The target is MraZ, a transcriptional regulator from Actinomycetota. Its site spans helices bearing hydrophobic side chains and a cluster of arginines, an adjoining loop, and nearby strands.

Target sequence: MFTGTFEPKLDDKGRVFLPAKIREDMGEQLVLTKGQDRCIYVYPVETFNERAQSIISAPTSSKQVRNWRRVFMASAFQEAPDRQGRISLPAELRSYAGLGRQLTVIGVGDHAEIWNSEAWEEVLTVEDDAFSDTNEEIFPGMF

The starting design is a 65-residue minibinder with two helices: SAAELEAEFLAFMDEVFERVLAEVREEGRPNDPERYRELNRRHNPAWAALHNRLLAERARERAAQ

Predicted starting complex, target first:
Amino acid sequence: MFTGTFEPKLDDKGRVFLPAKIREDMGEQLVLTKGQDRCIYVYPVETFNERAQSIISAPTSSKQVRNWRRVFMASAFQEAPDRQGRISLPAELRSYAGLGRQLTVIGVGDHAEIWNSEAWEEVLTVEDDAFSDTNEEIFPGMF
Amino acid sequence: SAAELEAEFLAFMDEVFERVLAEVREEGRPNDPERYRELNRRHNPAWAALHNRLLAERARERAAQ
Repeated sequence: MFTGTFEPKLDDKGRVFLPAKIREDMGEQLVLTKGQDRCIYVYPVETFNERAQSIISAPTSSKQVRNWRRVFMASAFQEAPDRQGRISLPAELRSYAGLGRQLTVIGVGDHAEIWNSEAWEEVLTVEDDAFSDTNEEIFPGMF
Repeated sequence: SAAELEAEFLAFMDEVFERVLAEVREEGRPNDPERYRELNRRHNPAWAALHNRLLAERARERAAQ
């Protein structure tokens, strides 16, 4: 289970130190792929294989869902952390996510996400406002 | 090459999707999610093998630069 928010830096060779809390449960091999919101998803290889089978087997006739899962699967890269705990981020994924030097890594349960830090701050600001407003409207008096 | 394997993988995904869809329709079961899963599961070894080859080739090409 991956949790927490961390702000590592991208080095000149496109590598990032994976936070120890995230690396601890990732195992020896990772899969990196495109995230839905211009970020990079990071999975333990076993978790990715389970998600891949679920996605591929999904009972749908939607061509939009078919197209999405094709991109998700076809964009995957397998990586291993080096002895210092760095992972090399493929240039294709860095470009997709618009990564600069300042990164934000978040744990979101069964995987982690790598974001451009400025982009993450914008997302977090919008979601914090929506979360506060939703609590008042959906669950009046429970807080 | 990884580009050739990627194209092959994408074509395979599309072919399997259309084949499974056609099969459930011919059986009169287009709204049966368990049947979709069952038919898709038969293609899992081929999916996994081809996808693993794509990932391995990408790793090899990146290491060679």

All structures and binding effects described here are computed, and none has been measured. Each design makes one or more swaps in the reference, the best binder so far, and is compared with it.

## Design 1: Phe17Asp

Phe17, on the binder's first helix, rests against target Ser61 and Arg66. Swapping it for aspartate is predicted to strengthen binding greatly.

Asp17 still touches target Arg66 and forms salt bridges with Arg69 and Arg70. Binder Leu21 and Tyr36 gain contacts, although Asp14 loses its bridge to target Arg66. A carboxylate probably suits this positively charged patch better than an aromatic ring does. This design becomes the reference.

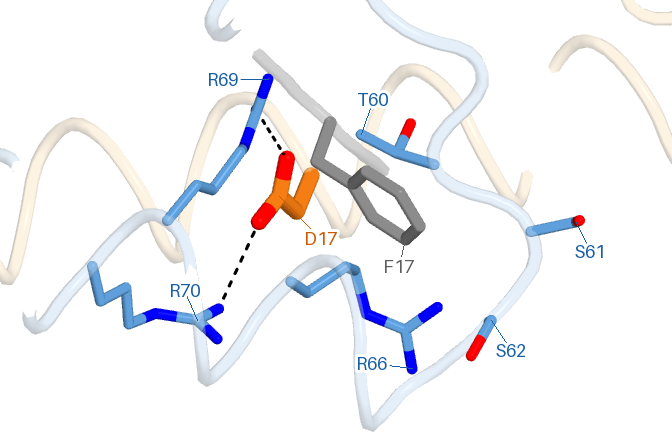
Phe17Asp, with the old side chain gray, the new one orange, and target residues including Arg66, Arg69 and Arg70 blue. Throughout, dashed lines are the polar contacts of just the one model drawn; the text counts only contacts that most of the models share.

## Design 2: Asn40Gln

On the second helix, Asn40 touches target Ser57 and hydrogen-bonds to Thr60 and the Ala58 backbone. With glutamine here, the design ranks worse.

Gln40 lies against target Ile56 and Ser57 but makes neither hydrogen bond. The extra methylene likely carries the amide past its partners in the loop, and Asn40 stays.

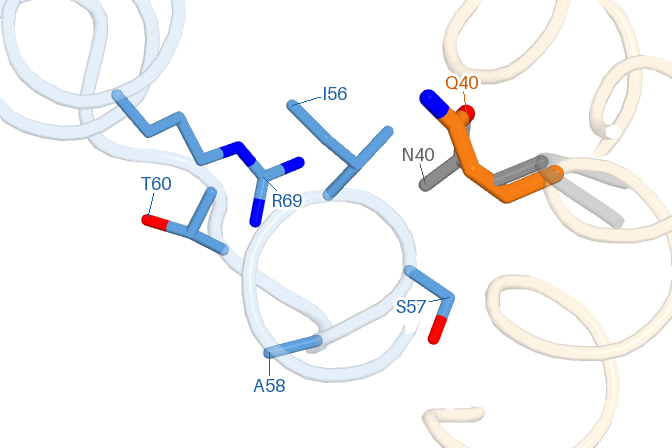
Asn40Gln beside target Ile56, Ser57, Ala58 and Thr60.

## Design 3: Arg41Asn

Binder Arg41, which only grazes target Ser57, becomes asparagine. Predicted affinity decreases.

Asn41 gains a hydrogen bond to that serine, but binder Tyr36 parts from target Thr60 and Ser61, and binder Leu21 from target Arg66. These losses may outweigh the new bond, and the swap is dropped.

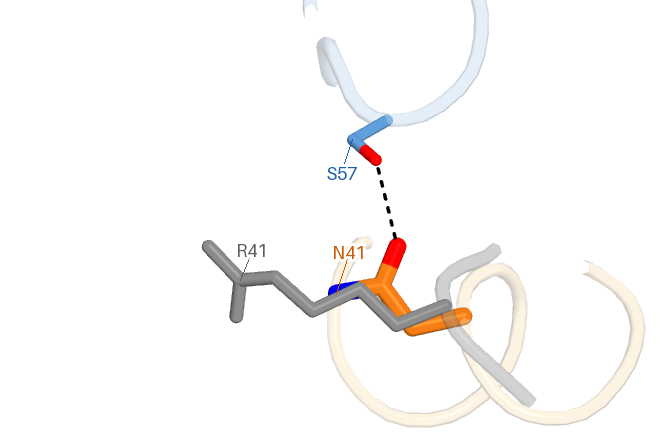
Arg41Asn next to target Ser57.

## Design 4: Phe9Met and Leu55Ile

Binder Phe9 sits against target Met73 and Ala74, and binder Leu55 against target Ala76 and Gln78. With methionine at 9 and isoleucine at 55, the design underperforms in silico by a wide margin.

Both new residues keep the same partners, while binder Leu10 loses target Ala74 and binder Leu21 loses target Arg66. The contacts hardly explain so large a drop, and this pair alone cannot assign it to either swap. The reference stands.

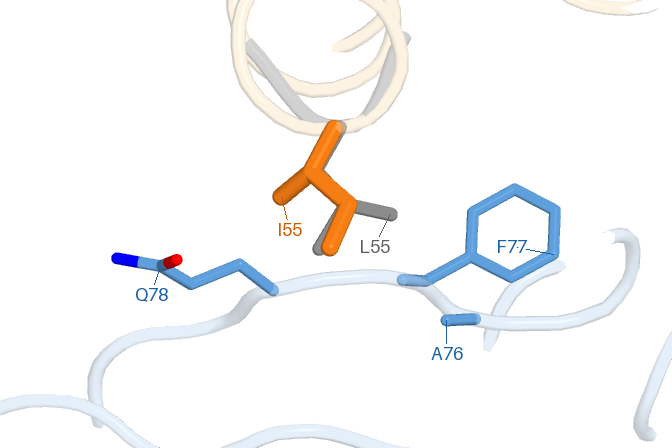
Leu55Ile with target Ala76, Phe77 and Gln78.

## Design 5: Leu10Lys

Lysine replaces binder Leu10, which contacts target Arg70 and Ala74. Predicted binding is essentially unchanged.

Lys10 touches the same residues, perhaps because its hydrocarbon stem can stand in for leucine. The reference keeps Leu10.

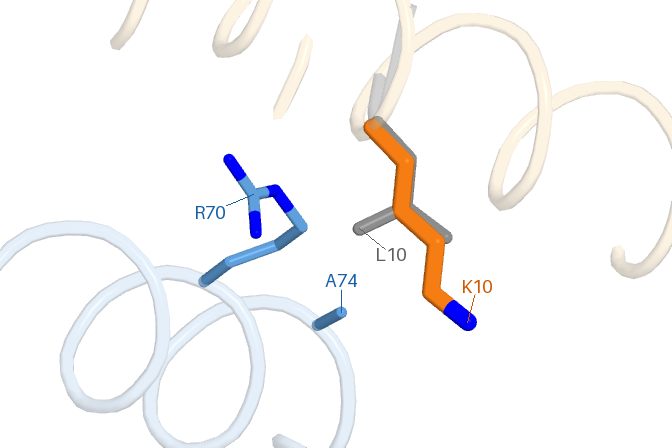
Leu10Lys near target Arg70 and Ala74.

## Design 6: Asp17Glu and Asn44Asp

Binder Asp17, which bridges to target Arg69 and Arg70, becomes glutamate. Binder Asn44, which brushes target Gln53, Ile56 and Ser57, becomes aspartate. Together the swaps are predicted to weaken binding.

Glu17 pairs with target Arg66 instead, and Asp44 has no lasting contact. The longer acid may fit the arginine cluster less well, or a charge may be unwelcome near target Ile56. The effects cannot be separated, and neither swap is kept.

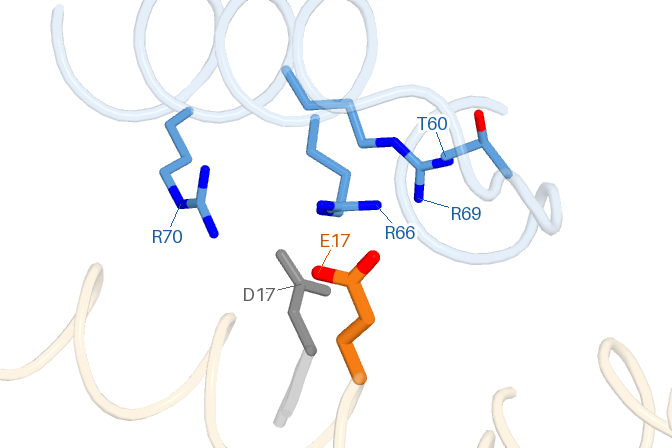
Asp17Glu among target Thr60, Arg66, Arg69 and Arg70.

## Design 7: Leu55Gln

Binder Leu55, lying against target Ala76 and Gln78, is swapped for glutamine. Predicted binding is reduced.

Gln55 hydrogen-bonds to the backbone of both residues, but binder Arg62 loses its hold on target Phe77 and the Ser88 backbone. A polar group must shed water to enter an interface, and the new bonds may not repay that cost. Leu55 remains.

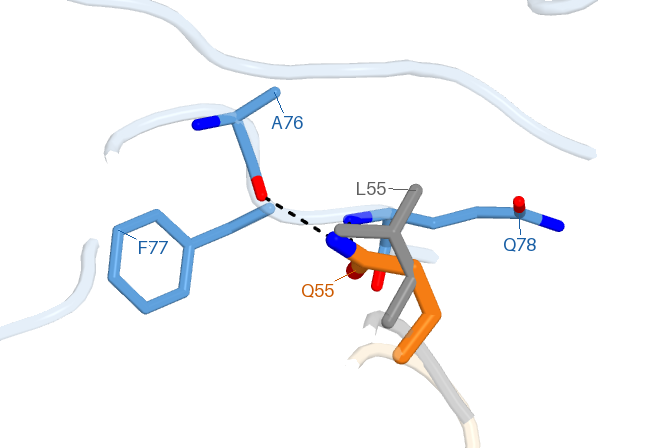
Leu55Gln alongside target Ala76, Phe77 and Gln78.

## Design 8: His51Leu

Binder His51 nestles against target Phe48 and Met73 and hydrogen-bonds to the Met73 backbone. The leucine variant ranks worse than the reference.

Leu51 still touches target Met73 but loses Phe48 and the hydrogen bond. Hydrophobic bulk apparently cannot replace a ring that supplies both shape and polarity, so the histidine stays.

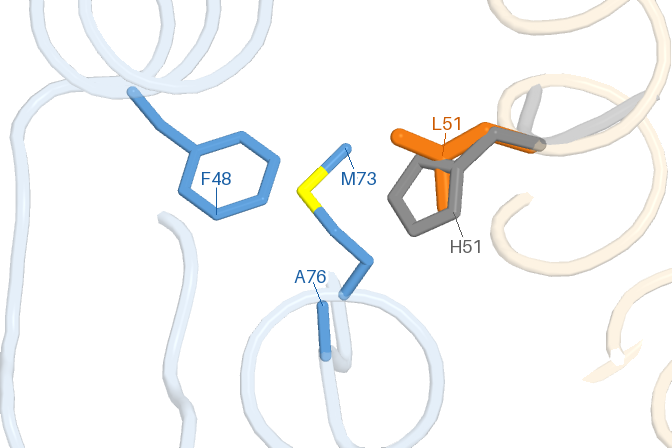
His51Leu with target Phe48, Met73 and Ala76.

## Design 9: Phe9Glu and Arg58Val

Glutamate replaces binder Phe9, the neighbor of target Met73 and Ala74. Valine replaces binder Arg58, which leans on target Phe77 and hydrogen-bonds to the Ala74 and Ala76 backbone. Predicted affinity decreases sharply.

No reliable bound arrangement emerges, so new contacts cannot be read. A charge on a hydrophobic patch and the removal of hydrogen-bond donors are both plausible causes. Both swaps are discarded.

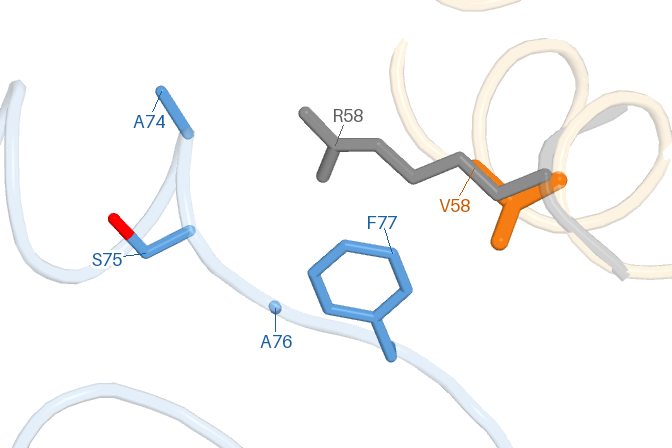
Arg58Val, overlaid on the reference pose, with target Ala74, Ser75, Ala76 and Phe77.

## Design 10: His51Ile

Isoleucine now takes the place of binder His51, the partner of target Phe48 and Met73. Predicted binding is greatly reduced.

Like leucine, Ile51 touches only target Met73 and makes no hydrogen bond. The contacts do not explain the larger penalty, though branching at the beta carbon, next to the backbone, may fit this helical position poorly. His51 is retained.

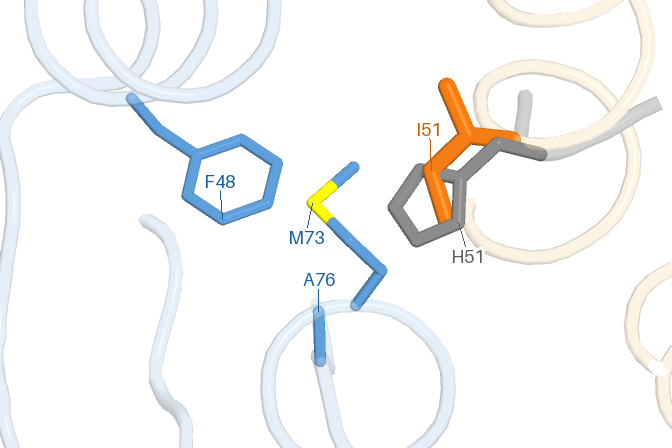
His51Ile beside target Phe48, Met73 and Ala76.

## Design 11: Phe9Met

Binder Phe9, in contact with target Met73 and Ala74, becomes methionine, this time alone. The design ranks about level with the reference, which keeps Phe9.

Met9 covers the same residues, suggesting that another large hydrophobic side chain can serve. By inference, the drop in Design 4 comes from Leu55Ile, alone or in combination with Met9. That swap also puts a beta-branched residue into a helix.

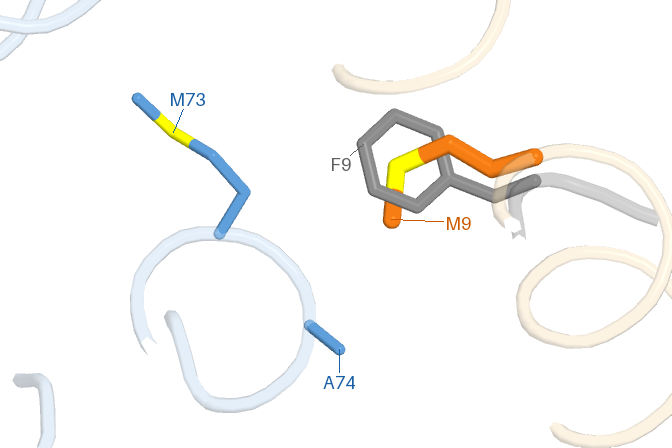
Phe9Met against target Met73 and Ala74.

## Design 12: Arg42Glu and His51Val

Binder Arg42, with no persistent target contact, becomes glutamate, while valine replaces His51 beside target Phe48 and Met73. The pair ranks far worse and is set aside.

Glu42 also finds no steady partner, and Val51 loses target Phe48 and the backbone hydrogen bond. The resemblance to His51Ile points toward position 51, although Glu42 may contribute.

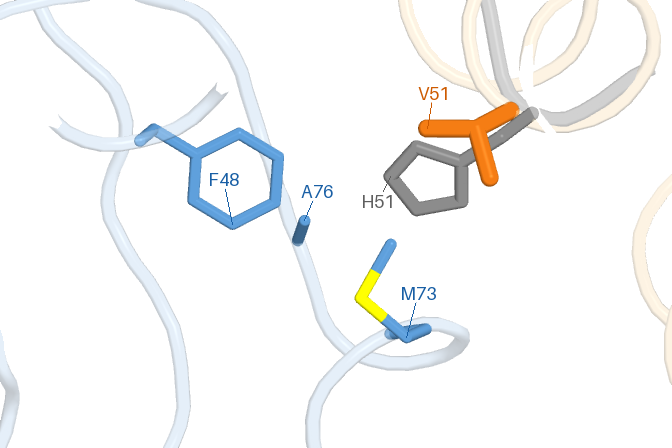
His51Val near target Phe48, Met73 and Ala76.

## Design 13: Met13Asp

Binder Met13 lies along target Arg69 and Arg70. An aspartate here is predicted to weaken binding severely.

The modelled complex is too uncertain to show new contacts. Methionine probably supplies nonpolar contact along the arginine side chains, which a short acid cannot, and Asp13 might repel binder Asp14 and Asp17. Nearby arginines do not always call for an acid, and Met13 stays.

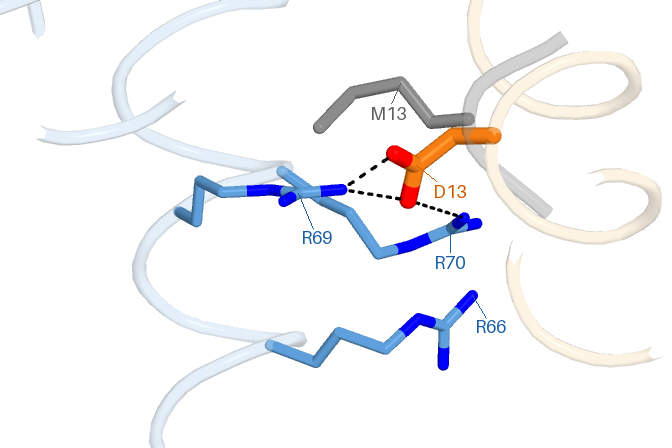
Met13Asp with target Arg66, Arg69 and Arg70.

## Design 14: Arg58Phe

Phenylalanine replaces binder Arg58, which touches target Phe77 and bonds to the Ala74 and Ala76 backbone. In silico, the design underperforms heavily.

Again the binder cannot be placed with confidence. Like valine, phenylalanine has no side-chain donor for backbone carbonyls, which suggests that those hydrogen bonds anchor this region. The reference keeps Arg58.

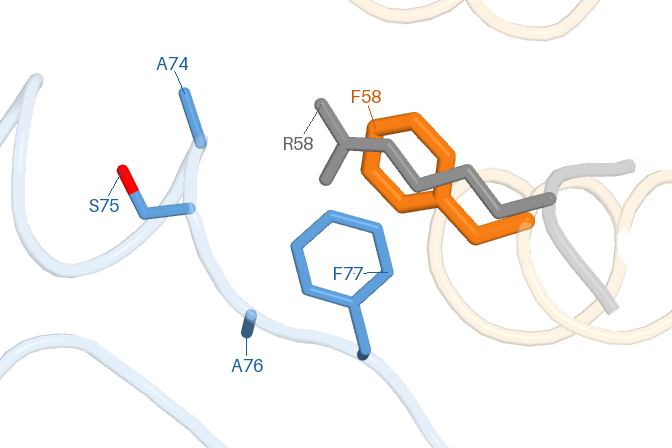
Arg58Phe beside target Ala74, Ser75, Ala76 and Phe77.

## Design 15: Asn44Ile and Ala48Met

Binder Asn44 only skims target Gln53, Ile56 and Ser57, and binder Ala48 has no stable contact. With isoleucine at 44 and methionine at 48, predicted binding is improved.

Ile44 settles against target Gln53 and Ile56, while Met48 reaches target Asn49, Ala52 and Ile56. The larger nonpolar side chains likely bury more of this target helix, though neither can be credited alone. Both are carried into the new reference.

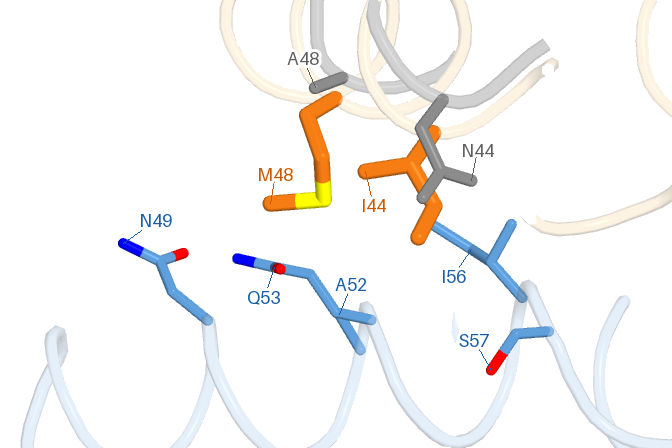
Asn44Ile and Ala48Met with target Asn49, Ala52, Gln53, Ile56 and Ser57.

## Design 16: Phe9Asn

In the new reference, binder Phe9 touches target Met73. Predicted affinity decreases when it becomes asparagine.

Asn9 makes no sustained contact, and binder His51 loses its hydrogen bond to the target Met73 backbone. A small polar residue seems unable to fill the space that phenylalanine or methionine occupies, so Phe9 stays.

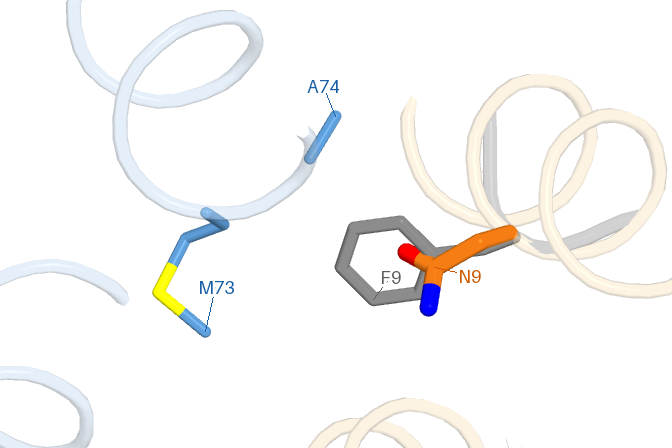
Phe9Asn near target Met73 and Ala74.

## What the predictions favor

Design 15 is the best overall. It carries Phe17Asp, Asn44Ile and Ala48Met, ranks far better than the start, and has a confidently predicted interface.

Its sequence is: SAAELEAEFLAFMDEVDERVLAEVREEGRPNDPERYRELNRRHIPAWMALHNRLLAERARERAAQ

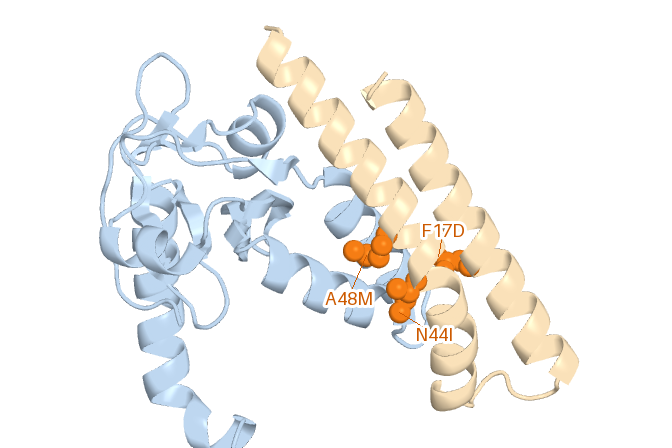
The final complex, with the target pale blue, the binder pale orange, and side chains that differ from the start as orange spheres.

On the binder's first helix, the predictions favor aspartate at 17 facing the target's arginine cluster, methionine at 13 alongside it, and a large hydrophobic residue at 9 against target Met73. Position 10 accepts leucine or lysine.

On the second helix, they favor Asn40 for hydrogen bonds to the target loop, and the nonpolar pair Ile44 and Met48 around target Ile56. Binder His51 and Arg58 each combine close side-chain contact with hydrogen bonding to the target backbone, and leucine is preferred between them at 55. Binder Tyr36, Trp47 and Arg62 also line the modelled interface, but alternatives there are untested.

The predictions argue against an acid at 13, a small polar residue at 9, a longer amide at 40, asparagine at 41, aliphatic residues at 51, glutamine and probably isoleucine at 55, and giving up the arginine at 58.